Substitutions in a minibinder for an ACT domain-containing protein

Target, an ACT domain-containing protein from Candidatus Egerieicola: MNQPQKVLVQVDVLPEVFRKVLEAKQLIATRQAKNSTDACRMVDLSRSAFYKYKDCISFYDEMQVEQTMALYFRLSDQPGVLSGVLKILSDHGANILTVTQNLPLDQVAAVTVTIRIDRKTTDLTALFDQLSEEPGVIEFRKI

Starting minibinder: MDPLEAFLERLRKRARELGLDRVRIKILSSDEEFEEAKKSAKSFDDKIEFEDEDGKVLGEAYVYKEDGEIRVLLKLRN

Folding the sequences together gives this model.
């Protein structure tokens, strides 16, 4: 295994230098700082430390506006079932990116749909509830 | 019947004839996305028009085989 591993840590347990790097990156991204020099001055961080770590440390941004997810379905192999699922996704504002379907086994089709949504405008609870109620959807889950 | 569902059914039939297990469609809405996806496909076995029930052309489907699957790049018309 030669790829670098990443972990999630709470910000308040990080050494101060790493917290300052994250803060500087956020100031630049929100335009509260003009550039990296300005941001480093604002958080009292050396520029050498900033450039050393800026590409190694990021906020885990679960609040991203646009999100891609994959949904796995087991569908009855009946006309209209898949189109009903796709319509529900589209009606909730999901952009359908890929559809992958295994050949049916025992009149059940396994389908994976990859979608892109806007987390601020898409009500995922309502979407998943409606998908659960759609005729022909035997099961579904987020992968 | 929804055009995408009908298209998937035709691809499933072809996959069965070829002894392949899976069908995958990637839907592309821009020329930039299409050119990027086209690089990874290398070549296509077929190019067919994607049409609704009335024969209106909705886009173009570029079909190829890879990794035991029938794969399609579906370029939708704007």

All structures here are computed rather than measured, and each change in binding reflects how well a variant's predicted interface is rated.

What does L4R+E5Q+R16A do to the starting binder, the first incumbent?

Prediction: The modelled interaction gets much weaker. All three positions lie in the binder's first helix, where L4 rests on target L86, E5 hydrogen-bonds to target S83 and the G80 backbone, and R16 lies against target L103. The variant cannot be placed reliably, so its contacts are unknown. Burying a charge, neutralizing a hydrogen-bond acceptor or shortening a packing side chain could each contribute.

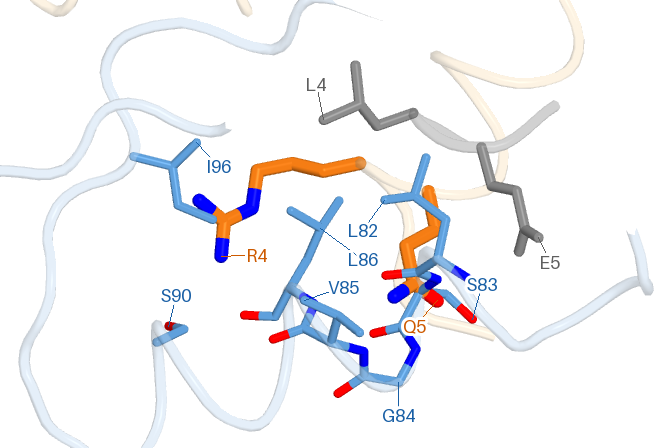
E5Q and L4R laid onto the earlier design's pose near target L82, S83 and L86, with old side chains gray, new ones orange and target residues blue. In every panel, a dashed line is a polar contact in that particular model; the text goes by what most predictions agree on, which may be fewer bonds.

How does E5M+R22K+I25E compare with the incumbent?

Prediction: It gives a large predicted loss, with no dependable binding geometry. Methionine cannot reproduce the side-chain hydrogen bonds of binder E5. In the binder's first strand, R22 originally leans on target T100 and N102, while I25 pairs backbone to backbone with target V99. Glutamate could keep that pairing in principle, but may bring charge too close to a nonpolar patch.

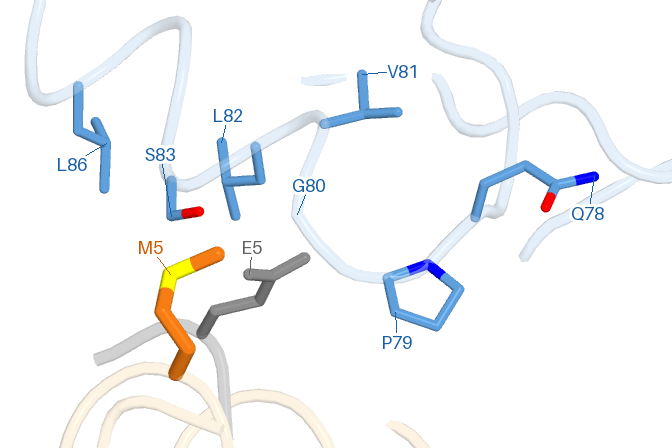
E5M laid onto the earlier design's pose beside target G80, L82 and S83.

What follows from A15V alone?

Prediction: The predicted effect is strongly negative. A15, in the binder's first helix, only grazes target L103, and the variant has no reliable placement. So light a contact does not explain the loss, though branched valine suits helices less well than alanine and may crowd its neighbors.

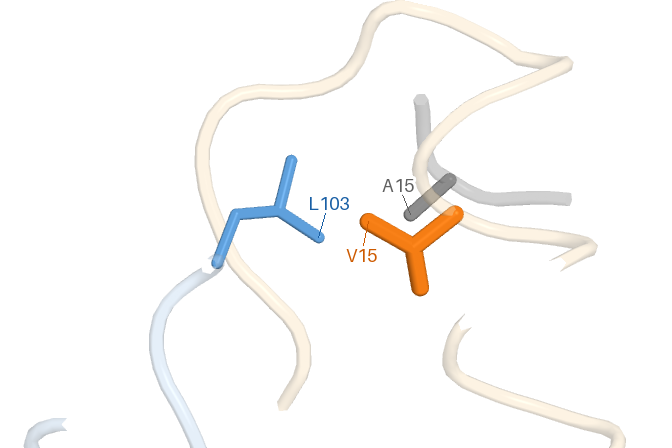
A15V laid onto the earlier design's pose next to target L103.

How does the binder respond to L4D+D21N+V23A?

Prediction: The combination is computed to be very unfavorable, and its docking is uncertain. Aspartate replaces the binder leucine that covers target L86. Binder D21, in the loop before the first strand, and V23, within that strand, originally form backbone hydrogen bonds with target L103 and Q101. These need no particular side chain, but alanine may support the strand less well.

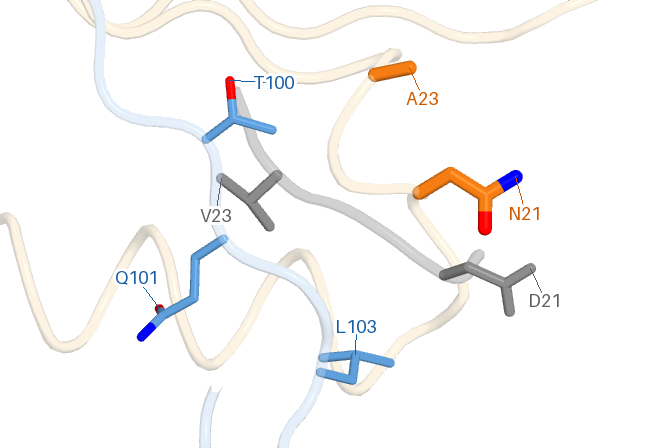
D21N and V23A laid onto the earlier design's pose near target T100, Q101 and L103.

What happens with V23L+R24N+I25V, three neighbors in the binder's first strand?

Prediction: The modelled interaction gets weaker, and no trustworthy arrangement emerges. In the incumbent, V23 and I25 pair with the backbone of target Q101 and V99, while R24 lies on target T100. Leucine and asparagine both favor strands less than the residues they replace, which might loosen this pairing.

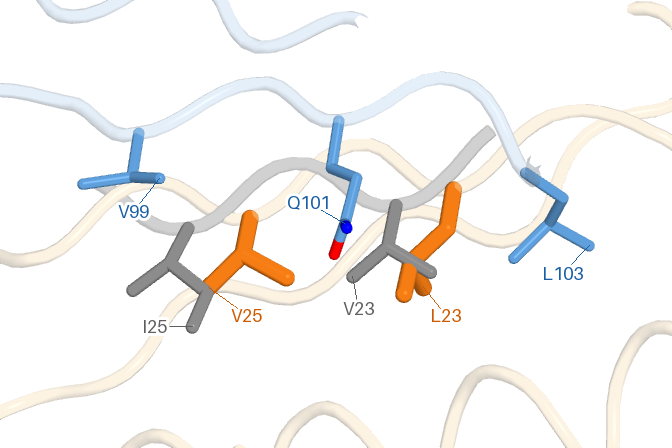
V23L and I25V with target V99, Q101 and L103.

What is the effect of L8Q, in the binder's first helix?

Prediction: A large predicted loss follows. Binder L8 makes only faint contact with target L82, V99 and Q101, yet the variant cannot be positioned with confidence. A polar amide may be poorly suited to this largely nonpolar spot, or the leucine may help hold the binder's own fold together.

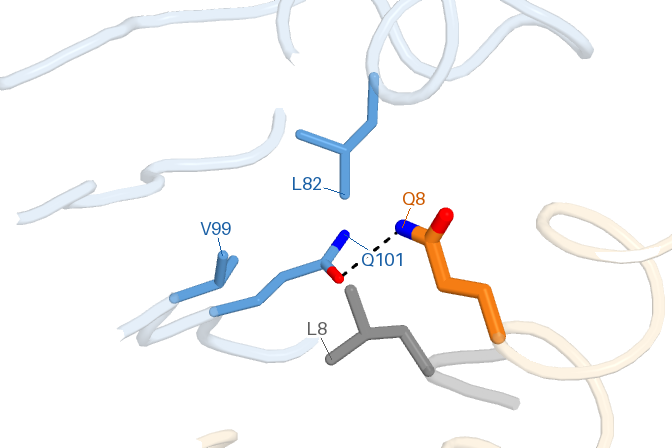
L8Q near target L82, V99 and Q101.

How does L4F+R12Y+R22E fare?

Prediction: The predicted effect is sharply negative, leaving the binding mode unresolved. Binder R12, in the first helix, originally forms a salt bridge with target D77 and lies along Q101, L103 and P104. Tyrosine cannot supply that charge. The variant also puts a bulky ring at the position facing target L86 and reverses the charge beside target T100 and N102, so the cause cannot be isolated.

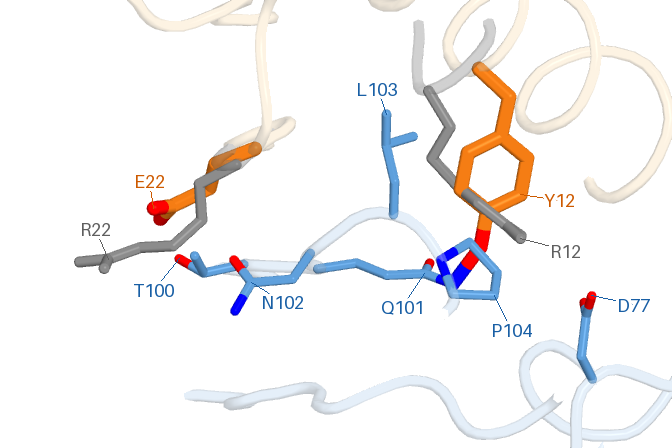
R12Y and R22E among target D77, T100, Q101, N102 and L103.

What does L4E+E5Q+D21T do?

Prediction: The modelled interaction becomes far weaker, with no credible pose to inspect. Binder position 4 trades its nonpolar contact with target L86 for a charged side chain, while position 5 loses its charge beside target G80 and S83. Either could unsettle the helix contact. The separate effect of D21T, at the backbone link to target L103, cannot be read here.

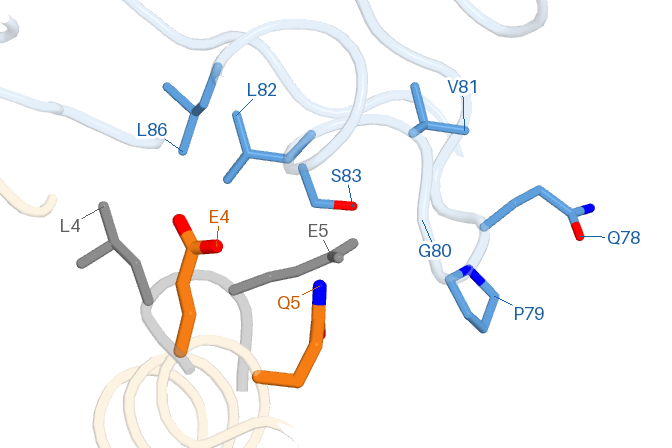
E5Q and L4E laid onto the earlier design's pose near target G80, S83 and L86.

How does D2L+A15V+D21Y compare?

Prediction: This variant is computed to be highly unfavorable and has no settled placement. Binder D2, in the opening loop, originally touches target S83, while A15 and D21 both sit by target L103. A15V already gives a large loss by itself, so the result says little about leucine at 2 or tyrosine at 21.

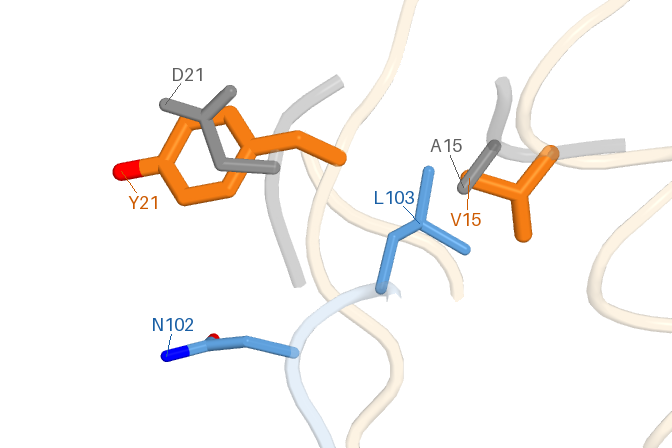
D21Y and A15V beside target N102 and L103.

What comes of R12Y+R22K+V23I?

Prediction: The outcome is a large predicted loss, and the new contacts cannot be assigned. Tyrosine removes the charge that binder R12 offers target D77. Lysine changes the side chain lying over target T100 and N102, and isoleucine enlarges the one at the backbone link to target Q101. This variant alone cannot separate the three.

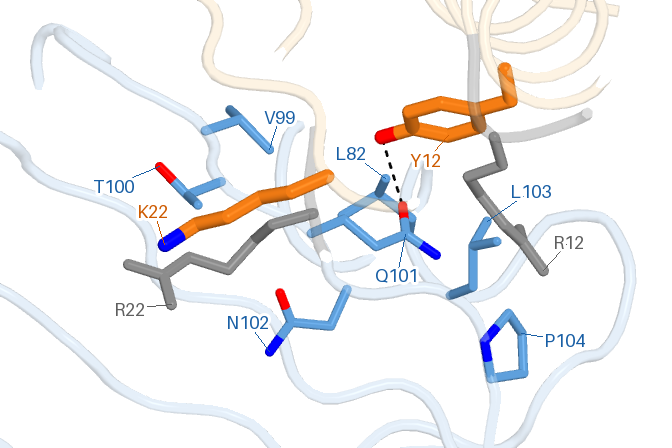
R12Y and R22K with target T100, Q101, N102 and L103.

What does V23I do on its own?

Prediction: The modelled interaction gets much stronger. Binder I23 keeps the backbone hydrogen bond with target Q101, and the contacts around it shift. Binder L4 and L8 now rest on target S83, and R22 hydrogen-bonds to target N102. Meanwhile the binder's D2 leaves target S83, E5 leaves L82, and R12 gives up its salt bridge with D77.

Isoleucine keeps valine's strand-favoring branched shape and adds one carbon, which may seat the strand and helix better. The preceding loss therefore probably involves R12Y, R22K or both. The V23I variant becomes the incumbent.

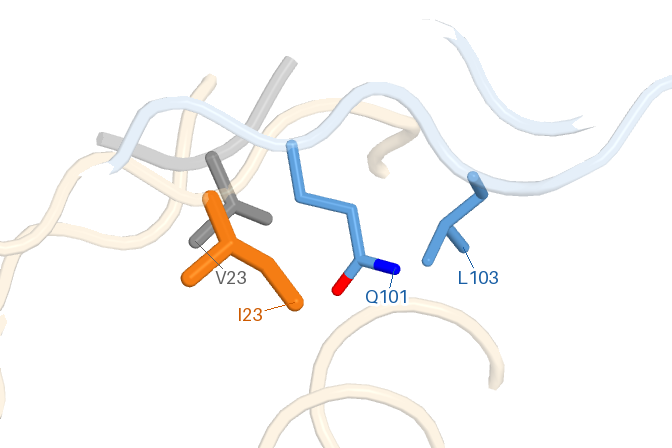
V23I beside target Q101 and L103.

What is the result of adding D21T+R24T+A61G?

Prediction: There is a predicted gain. Binder T21 keeps the backbone bond to target L103. Where R24 only brushed target V99 and T100, T24 hydrogen-bonds to T100, plausibly because threonine holds a hydroxyl close to the strand. Binder K26 gains packing on target T98, while I25 loses packing on V99. Position 61, in the binder's third strand, has no lasting target contact before or after. No substitution can take sole credit, and all three enter the incumbent.

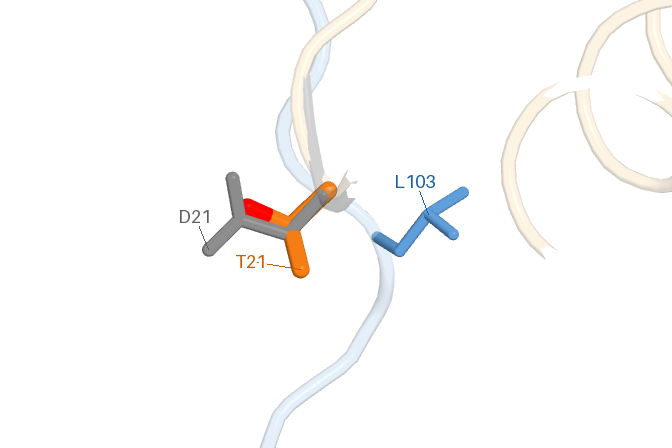
D21T next to target L103.

How does R22Q+I25T+K65P affect the incumbent?

Prediction: The predicted effect is positive. Binder Q22 lies against target T100 and N102, without arginine's hydrogen bond to N102. T25 preserves the backbone pairing with target V99, consistent with threonine's liking for strands. Position 65, in the binder's third strand, stays clear of the target. Binder R16 gains packing on target L103 as R12 loses packing on Q101. These exchanges do not clearly explain the gain, but all three substitutions are carried forward.

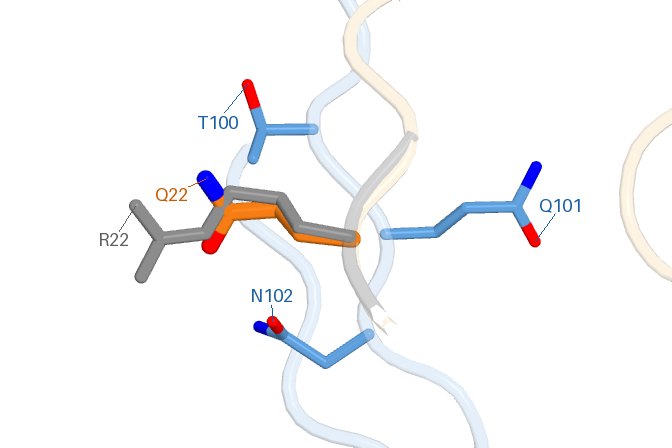
R22Q with target T100, Q101 and N102.

What changes with I27V, farther along the binder's first strand?

Prediction: The modelled interaction is essentially unchanged. Like isoleucine, valine rests on target I96 and bonds to the backbone of L97, and it also packs against L97. Either branched nonpolar side chain seems adequate here. The incumbent keeps I27.

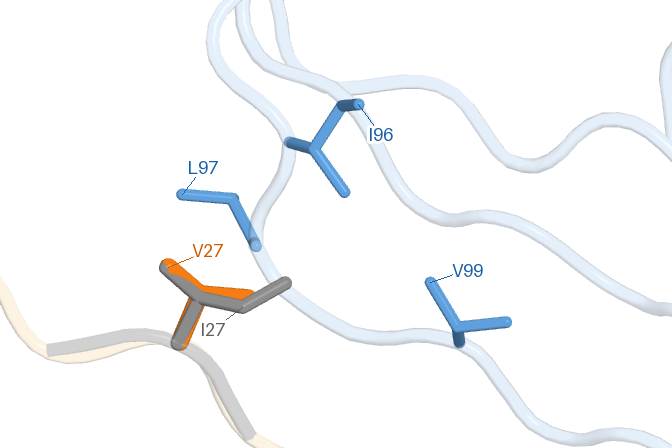
I27V near target I96, L97 and V99.

What does Q22F+T24V+T25I do to the same strand?

Prediction: It produces a large predicted loss, and the complex can no longer be modelled with confidence. Valine lacks the hydroxyl through which binder T24 bonds to target T100, and phenylalanine brings a nonpolar ring to the polar T100 and N102. These seem likelier causes than restoring I25, which paired with target V99 in earlier incumbents.

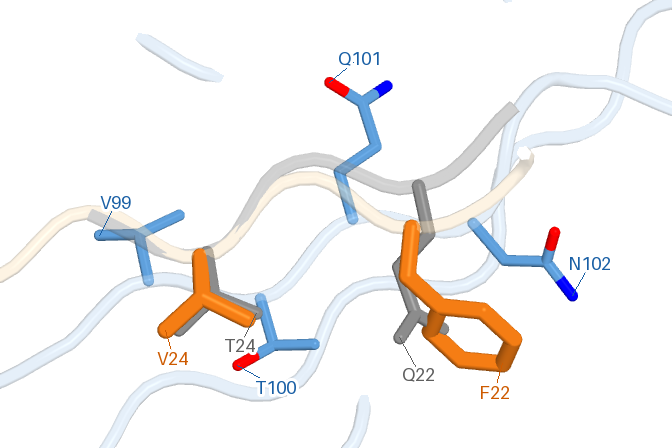
Q22F and T24V with target V99, T100, Q101 and N102.

How does E5F+L8F+T24S perform?

Prediction: It is computed to be strongly unfavorable. Binder F5 rests on target P79, forfeiting glutamate's hydrogen bonds to G80 and S83. F8 touches target L82 and L86, whereas leucine touched L82 and S83. S24 only skims target V99 and T100, without threonine's hydrogen bond.

Binder A15 gains contact with target L103, but L4 loses S83 and L86, and D2 loses the salt bridge it makes with target K87 in the incumbent. The two rings may displace the start of the helix.

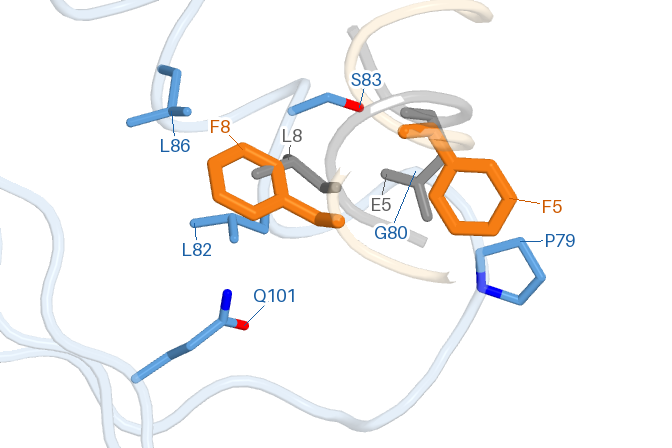
E5F and L8F near target P79, G80, L82, S83 and L86.

What is the outcome of L4R+K26H+I27K?

Prediction: The modelled interaction weakens greatly. Binder R4 hardly reaches target S83, where leucine covered both S83 and L86. H26 makes only glancing contact with target L97 and T98, replacing lysine's packing on T98. K27 keeps the backbone bond to target L97 and adds a hydrogen bond to N95, but leaves I96. The binder's D2 also loses target K87, and R16 loses L103. One new polar bond apparently cannot repay so much lost contact.

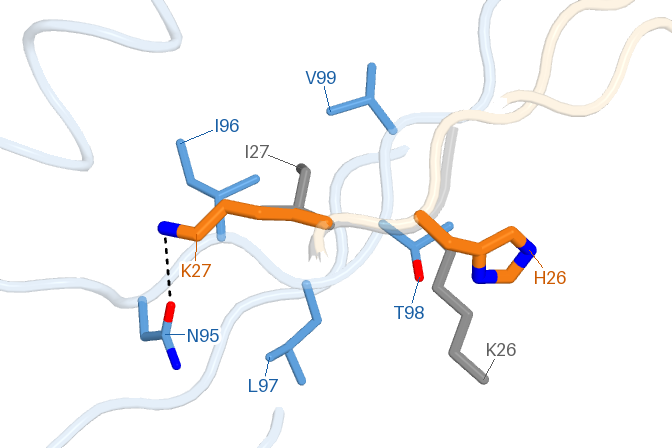
I27K and K26H along target N95, I96, L97 and T98.

What happens with E5D+L20F+I27S?

Prediction: The predicted effect is heavily negative. Binder D5 still hydrogen-bonds to target S83 but loses G80, suggesting that length matters as well as charge. S27 retains the backbone bond to target L97 without packing on I96. Position 20, in the binder loop, has only marginal contact with target L103 either way. The two shortened side chains are the likeliest causes.

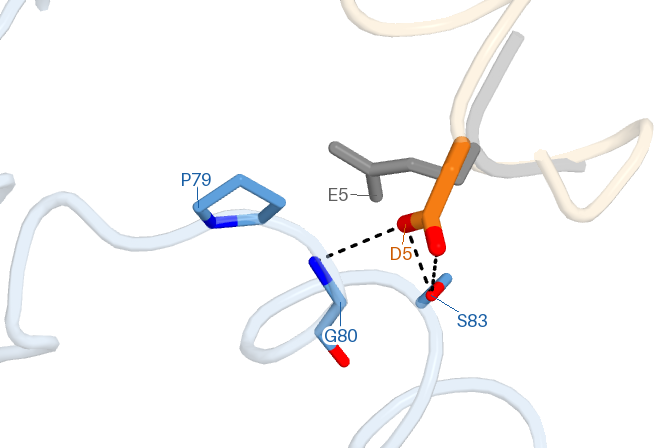
E5D beside target P79, G80 and S83.

How does R12K+Q22E+D67G compare with the incumbent?

Prediction: It gives a predicted loss. Binder K12 forms a salt bridge with target D77 and lies against Q101 and L103, but lacks arginine's hydrogen bond to Q101. E22 keeps target T100 and loses N102. Binder loop position 67 has no persistent target contact in either form. Binder E5 shifts its packing from target G80 to S83, L4 leaves S83, and D2 loses K87. Regaining the D77 bridge does not appear to offset these changes.

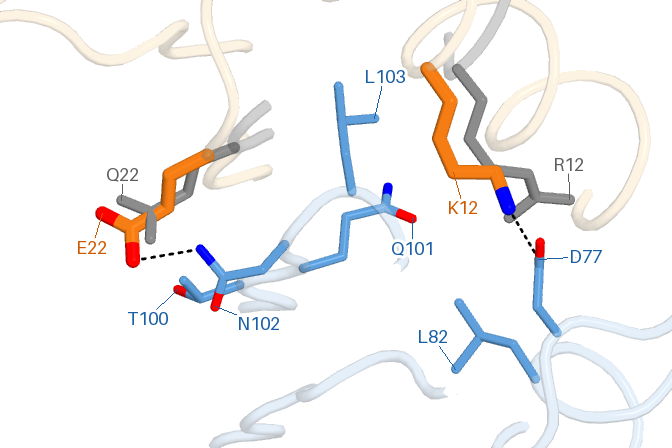
R12K and Q22E among target D77, T100, Q101, N102 and L103.

The best design overall carries D21T+R22Q+V23I+R24T+I25T+A61G+K65P. Its interface is modelled with confidence, and its predicted binding is much stronger than that of the starting binder.

Final minibinder: MDPLEAFLERLRKRARELGLTQITTKILSSDEEFEEAKKSAKSFDDKIEFEDEDGKVLGEGYVYPEDGEIRVLLKLRN

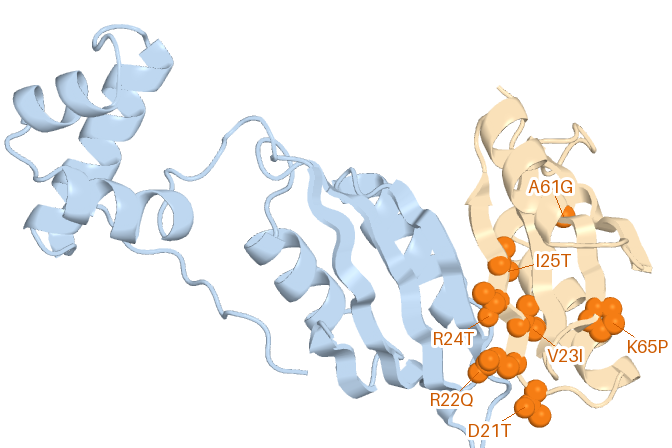
The whole final complex, with the target pale blue, the binder pale orange and side chains that differ from the start as orange spheres.

The predictions favor a binder that pairs with the target's strand, with binder positions 21, 23, 25 and 27 bonding to the backbone of target L103, Q101, V99 and L97. Branched side chains suit this stretch. Isoleucine at 23 is the one substitution that gives a gain alone, and isoleucine or valine at 27 covers target I96. Threonines at 21, 24 and 25 arrive in favorable combinations, with T24 bonding to target T100. Binder Q22 lies over target T100 and N102, and K26 over T98.

Along the binder's first helix, the predictions favor leucines at 4 and 8 against target L82, S83 and L86, and a glutamate at 5 that reaches both G80 and S83. Binder D2 pairs with target K87, R12 bonds to Q101, and both R12 and R16 lie against L103.

The clearest substitutions to avoid are L8Q and A15V, each a large predicted loss alone. Charge at binder position 4, replacement of E5, aromatic rings at 4, 8, 12 or 22, and polar side chains at 27 appear only in unfavorable combinations, so the case against each is less certain.